Substitutions in a nanobody against human Cadherin-23

Target, a cadherin domain of human Cadherin-23: DQPSYQEAVFEDVPVGTIILTVTATDADSGNFALIEYSLGDGESKFAINPTTGDIYVLSSLDREKKDHYILTALAKDNPGDVASNRRENSVQVVIQVLDVNDCRPQF

Starting nanobody, numbered sequentially along its chain: QVQLVESGGGLVQAGDSLRVSCAGSGFGDNVKTEGWFRQAPGKEREFVASISRGGSTVYADSVRGRFTISRDNAESMMYLQMNSLKPEDTAVYYCAAKILLSRVGRFEIFRTYWGQGTQVTVSS

All structures and outcomes here are computed predictions, and none has been confirmed by experiment.

1. What happens when the nanobody's CDR3 loop takes the substitution threonine 112 to tryptophan? Prediction: The mutant is expected to bind more tightly and becomes the working design. Thr112 has no steady contact with the target, whereas Trp112 rests against target Ile18. The large indole ring probably reaches a hydrophobic surface that threonine is too short to cover.

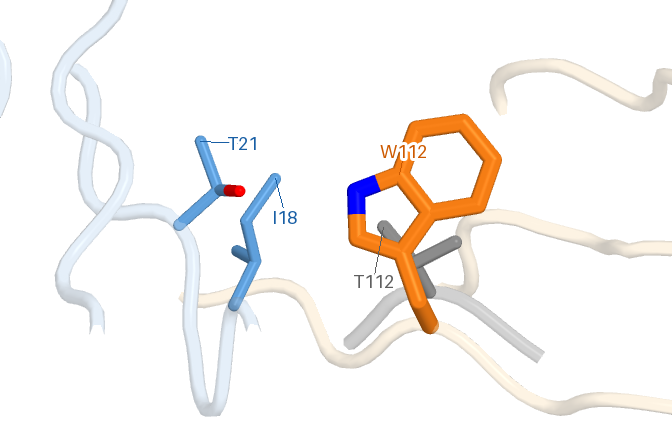
Threonine 112 to tryptophan, with the old side chain in gray, the new one in orange, and target Ile18 and Thr21 in blue. The close-ups each come from a single predicted structure, whose polar contacts are dashed; the text goes by what most predictions agree on, which may be fewer bonds.

2. How does phenylalanine 107 to glutamate, also in CDR3, affect the design? Prediction: The modelled interaction gets far weaker, so Phe107 stays. Its ring lies against target Ala24, Ala75, Asn89, Ser90 and Val91. The mutant cannot be placed reliably on the target, plausibly because burying a charge in this largely nonpolar patch is costly.

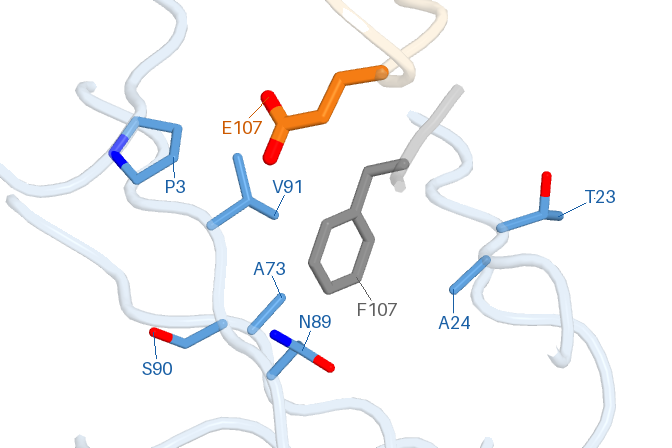
Phenylalanine 107 to glutamate, laid onto the earlier design's pose, near target Ala24, Asn89, Ser90 and Val91.

3. What follows from changing CDR3 arginine 106 to phenylalanine? Prediction: Computed binding is about the same, and Arg106 is retained. Phenylalanine gives up the salt bridge to target Asp77 and the contact with Ala24, but keeps the backbone pairing with Thr25 and leans on Asn89 instead of hydrogen bonding to it. Binder Glu108 also gains contact with target Thr25, so new packing may offset the losses.

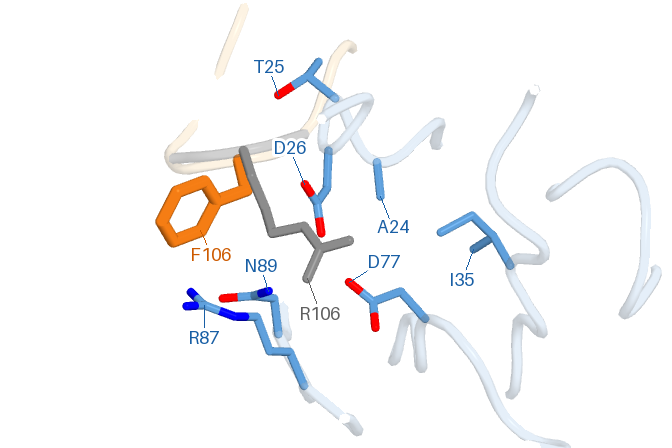
Arginine 106 to phenylalanine, with target Ala24, Thr25, Asp77 and Asn89.

4. How does the mutant with CDR3 isoleucine 109 to proline fare? Prediction: It underperforms in silico and is set aside. Ile109 touches target Tyr5, Leu20 and Val22, while proline misses Leu20. Target Tyr5 also trades binder Ser102 for Val104 as a neighbor. Proline's rigid ring may be a poor fit for a stretch that runs alongside a target strand.

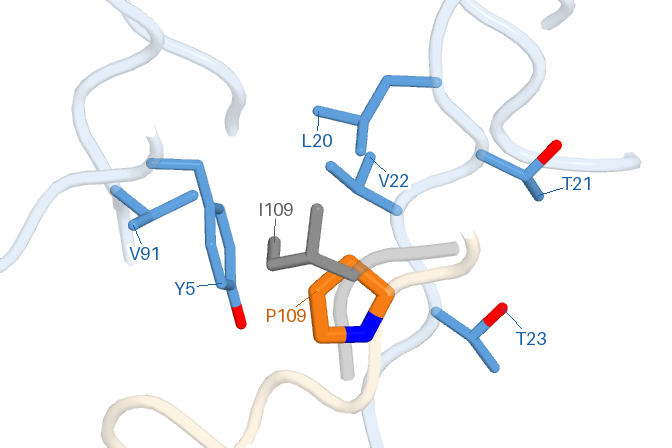
Isoleucine 109 to proline, with target Tyr5, Leu20 and Val22.

5. What does arginine 106 to tryptophan do in CDR3? Prediction: This mutant is modelled to bind more weakly, leaving the working design unchanged. Tryptophan keeps the backbone bonds to target Thr25 and touches Asp26 and Asn89, but loses the Asp77 salt bridge. Phenylalanine loses that bridge without penalty, so the bulk of the indole may be responsible, though the contacts do not settle it.

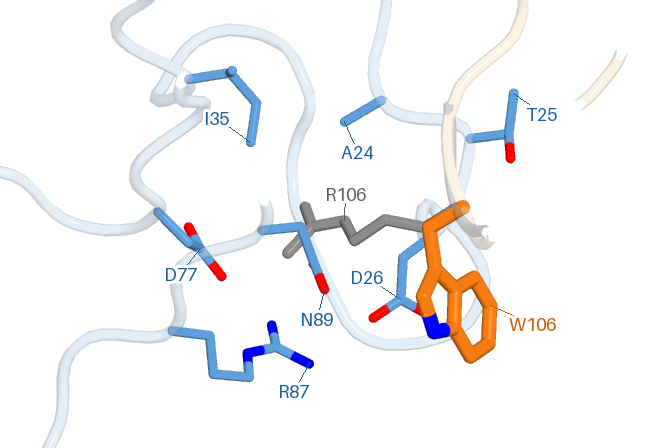
Arginine 106 to tryptophan, with target Thr25, Asp26, Asp77 and Asn89.

6. What is the effect of CDR3 arginine 111 to histidine? Prediction: The modelled interaction gets weaker, and Arg111 stays. Its salt bridge with target Glu7 becomes a hydrogen bond in the mutant, and binder Ile109 loses touch with target Leu20. Histidine, shorter and mostly neutral, is probably a poorer partner for the carboxylate.

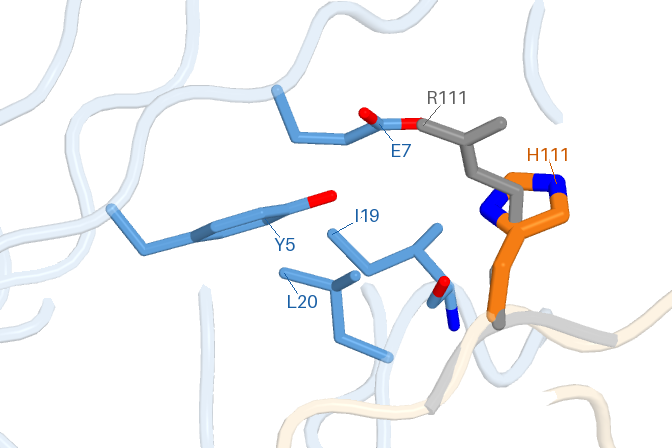
Arginine 111 to histidine, with target Glu7 and Leu20.

7. What if CDR3 takes lysine 98 to arginine together with isoleucine 109 to alanine? Prediction: The pair underperforms by a wide margin in silico, and neither is kept. In the working design, Lys98 meets target Thr21 and Ile109 covers target Tyr5, Leu20 and Val22. The mutant has no dependable binding geometry. Alanine could leave a hydrophobic gap, but its effect cannot be separated from that of Arg98.

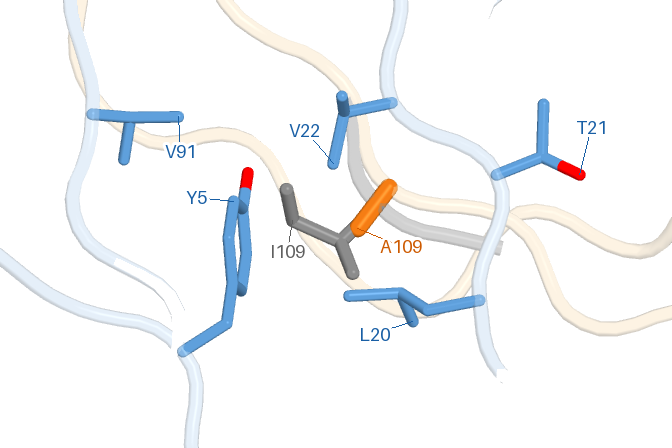
Isoleucine 109 to alanine, with target Tyr5, Leu20 and Val22.

8. How does the design respond to CDR3 phenylalanine 110 to isoleucine? Prediction: Weaker binding is expected, so Phe110 remains. Both residues touch target Thr21 and pair with its backbone, but only the ring extends to Thr23. Binder Lys98 also loses its contact with target Thr21. A flat aromatic side chain seems to cover this strand face better.

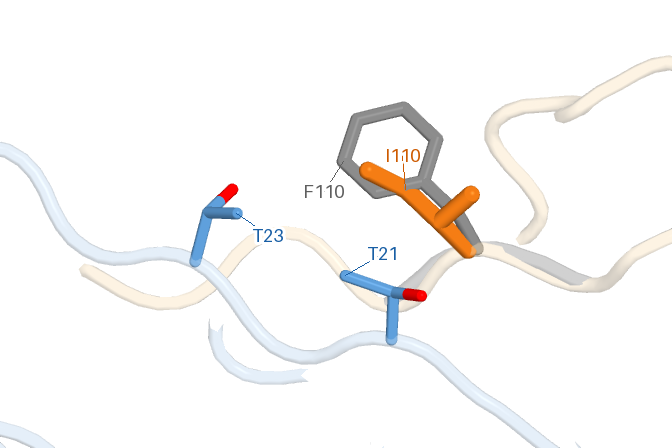
Phenylalanine 110 to isoleucine, with target Thr21 and Thr23.

9. What comes of isoleucine 109 to tyrosine in CDR3? Prediction: The mutant underperforms in silico and is dropped. Tyrosine keeps target Tyr5 and Val22 but exchanges Leu20 for Val91, which binder Val104 no longer touches. New contacts elsewhere, including binder Phe37 with target Ile18, do not compensate. The larger ring may disturb how the loop sits.

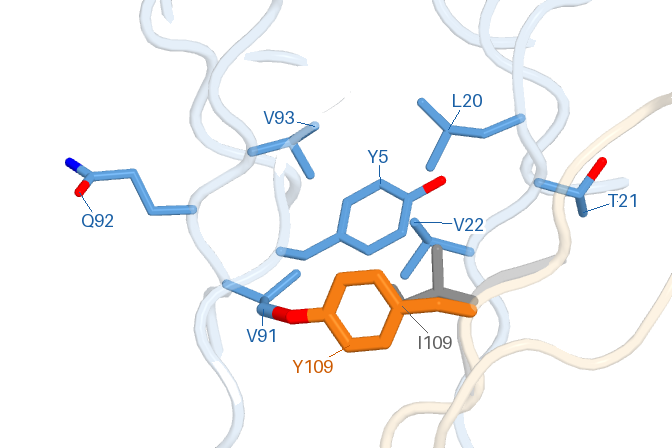
Isoleucine 109 to tyrosine, with target Tyr5, Leu20, Val22 and Val91.

10. What results from combining phenylalanine 107 to leucine and glutamate 108 to valine in CDR3? Prediction: The modelled interaction gets stronger, and both enter the working design. Leu107 occupies much the same target patch, gaining Val22 and losing Ala75. Val108 keeps the backbone pairing with target Thr23 and adds contact with Thr25. Binder Trp112 now pairs with the backbone of target Ile19 and touches Ile19 and Leu20, although binder Arg106 and Ile109 shed some contacts. The loop may lie better along the strand, but neither substitution can be credited alone.

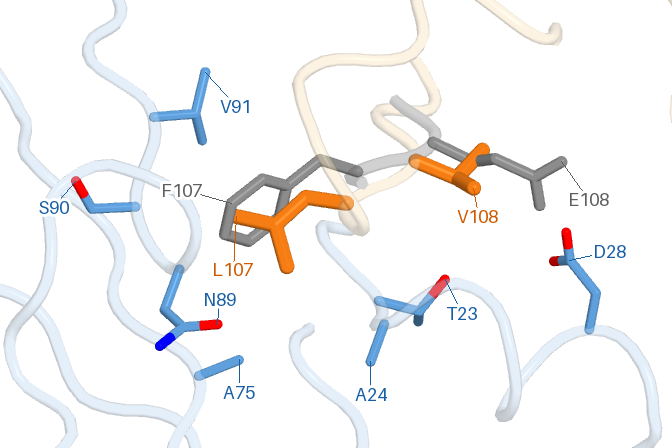
Phenylalanine 107 to leucine and glutamate 108 to valine, with target Thr23, Ala24, Ala75 and Val91.

11. Where does CDR3 arginine 106 to histidine leave the design? Prediction: It performs about equally in silico, and Arg106 is kept. Histidine preserves the backbone hydrogen bonds to target Thr25 while losing the Asp77 salt bridge and the Asn89 contact. This again suggests that the bridge is dispensable.

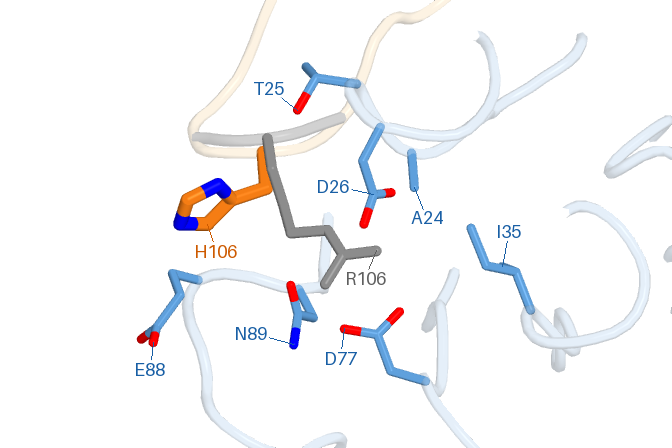
Arginine 106 to histidine, with target Thr25, Asp77 and Asn89.

12. And what of arginine 106 to threonine at the same site? Prediction: The mutant is computed to bind more weakly and is not carried forward. Threonine retains the backbone pairing with target Thr25 but loses a further hydrogen bond to it, along with the Asp77 and Asn89 contacts. Binder Val104 also leaves target Val91. Since histidine is tolerated, the losses at Thr25 and Val91 may matter more than the charge.

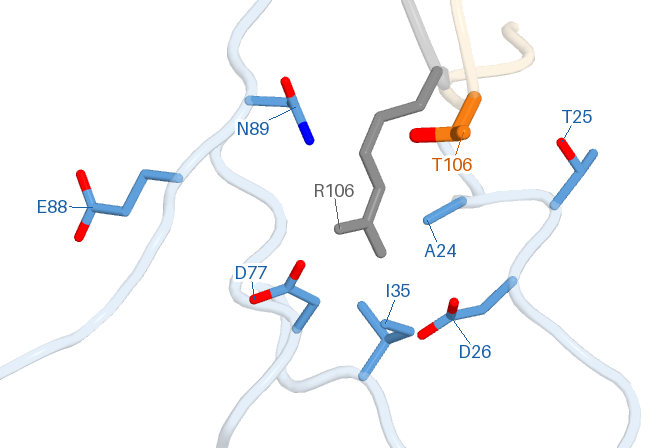
Arginine 106 to threonine, with target Thr25, Asp77 and Asn89.

13. How does CDR3 tryptophan 112 to isoleucine compare with the working design? Prediction: The modelled interaction is far weaker, so Trp112 stays. Tryptophan spans target Ile18, Ile19 and Leu20, pairs with the Ile19 backbone and hydrogen bonds to Thr21. With isoleucine, no trustworthy placement emerges. Hydrophobicity alone appears insufficient, and the indole's breadth and hydrogen bond donor may both count.

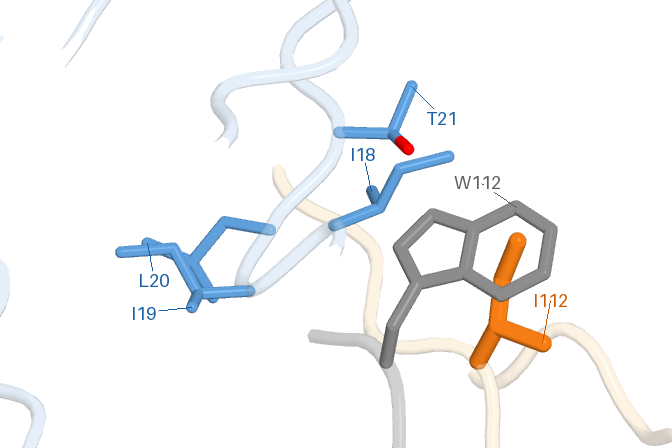
Tryptophan 112 to isoleucine, with target Ile18, Ile19, Leu20 and Thr21.

14. What happens with leucine 101 to valine, earlier in CDR3? Prediction: This mutant outperforms the working design in silico and replaces it. Leu101 sits against the charged target residue Glu7, whereas Val101 meets target Tyr5. The aromatic ring is probably a more suitable neighbor for a nonpolar side chain.

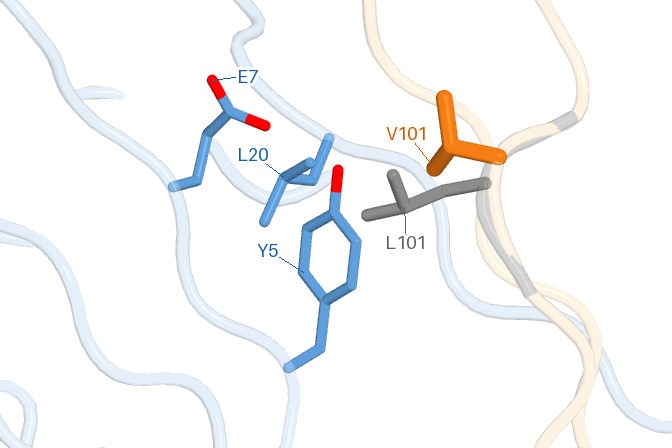
Leucine 101 to valine, with target Tyr5 and Glu7.

15. What if valine 58 to aspartate in CDR2 accompanies arginine 106 to threonine in CDR3? Prediction: Modelled binding is essentially unchanged, and neither substitution is adopted. Position 58 makes no lasting target contact in either form. Thr106 hydrogen bonds to target Asn89 but lacks arginine's links to Thr25, Asp77 and Glu88. The contacts do not explain why threonine costs something earlier while this pair does not.

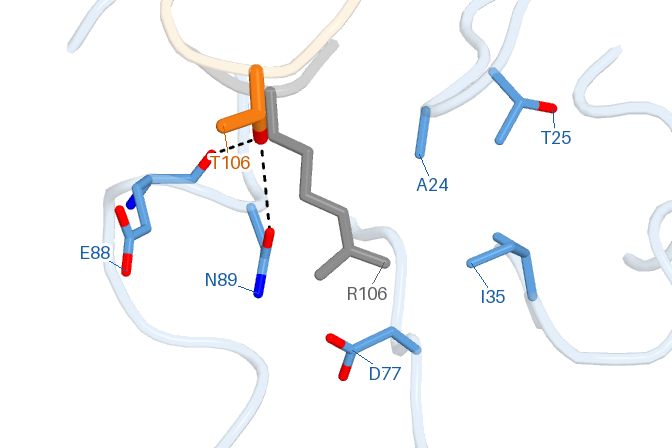
Arginine 106 to threonine, with target Thr25, Asp77, Glu88 and Asn89.

16. How does CDR3 arginine 111 to threonine turn out? Prediction: The mutant is expected to bind more weakly, and Arg111 remains. Arginine lies against target Glu7 and Leu20 and forms a salt bridge with Glu7. Threonine offers hydrogen bonds to Glu7 and the Ile19 backbone instead. As with histidine, neutral hydrogen bonding seems not to replace a long, positive side chain.

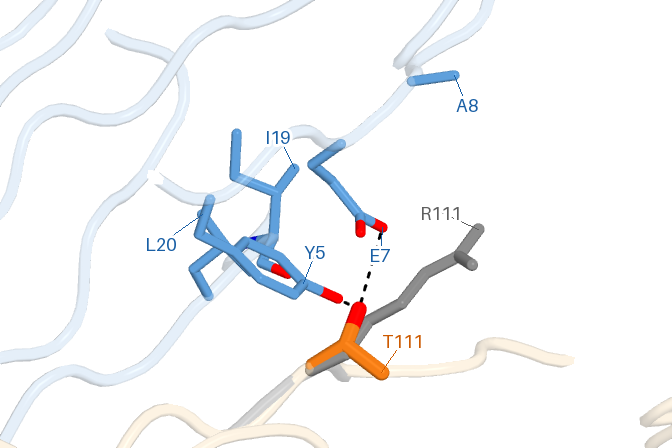
Arginine 111 to threonine, with target Glu7, Ile19 and Leu20.

17. What does valine 101 to proline do in CDR3? Prediction: The modelled interaction weakens, so Val101 stays. Proline loses the contact with target Tyr5, as does binder Ser102, while binder Val104 gains it. Binder Lys98 and Arg106 also part from target Thr21 and Asp77, respectively. Such scattered changes suggest that proline reshapes the loop.

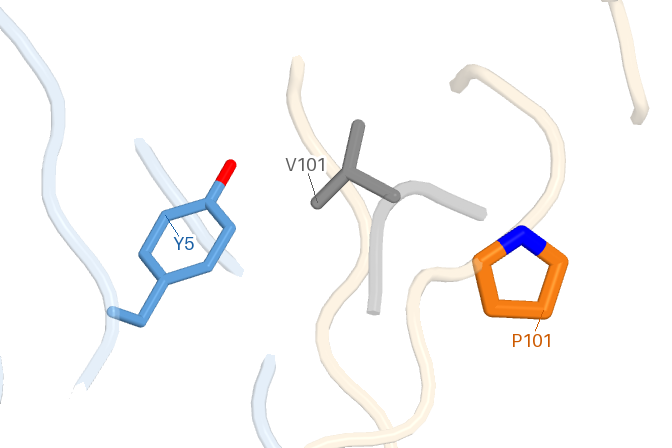
Valine 101 to proline, with target Tyr5.

The best design overall combines leucine 101 to valine, phenylalanine 107 to leucine, glutamate 108 to valine and threonine 112 to tryptophan. It is predicted to bind far more tightly than the starting nanobody, with moderate confidence in the modelled interface.

Final sequence: QVQLVESGGGLVQAGDSLRVSCAGSGFGDNVKTEGWFRQAPGKEREFVASISRGGSTVYADSVRGRFTISRDNAESMMYLQMNSLKPEDTAVYYCAAKILVSRVGRLVIFRWYWGQGTQVTVSS

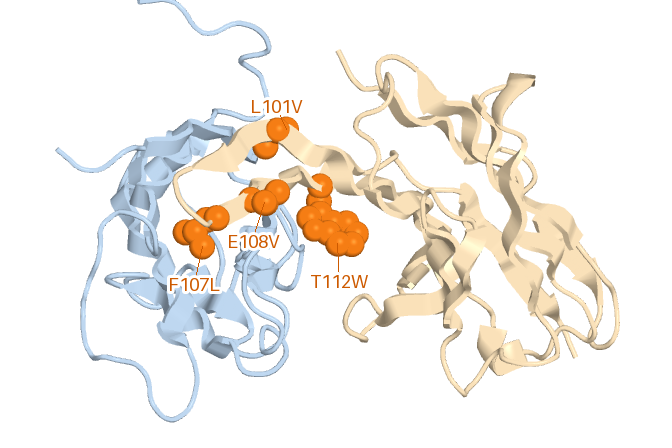
The whole final complex, with the target in pale blue, the binder in pale orange and the side chains that differ from the start as orange spheres.

The predictions favor a CDR3 that runs along the target strand from Ile19 toward Thr25, pairing backbone to backbone through binder positions 106, 108, 110 and 112. On the binder, they favor tryptophan at 112 over target Ile18 to Leu20, arginine at 111 opposite target Glu7, and phenylalanine at 110 against target Thr21. Aliphatic side chains suit the nearby surface: Val101 and Ile109 beside target Tyr5, and Leu107 by target Val22, Ala24 and Val91, a substitution tested only together with Val108. Binder position 106 is more permissive, accepting arginine, phenylalanine or histidine, though tryptophan or threonine alone weakens predicted binding.

The changes the predictions disfavor in the binder are a negative charge at 107, proline at 101 or 109, tyrosine at 109, loss of the positive charge at 111, and isoleucine in place of the aromatic rings at 110 and 112.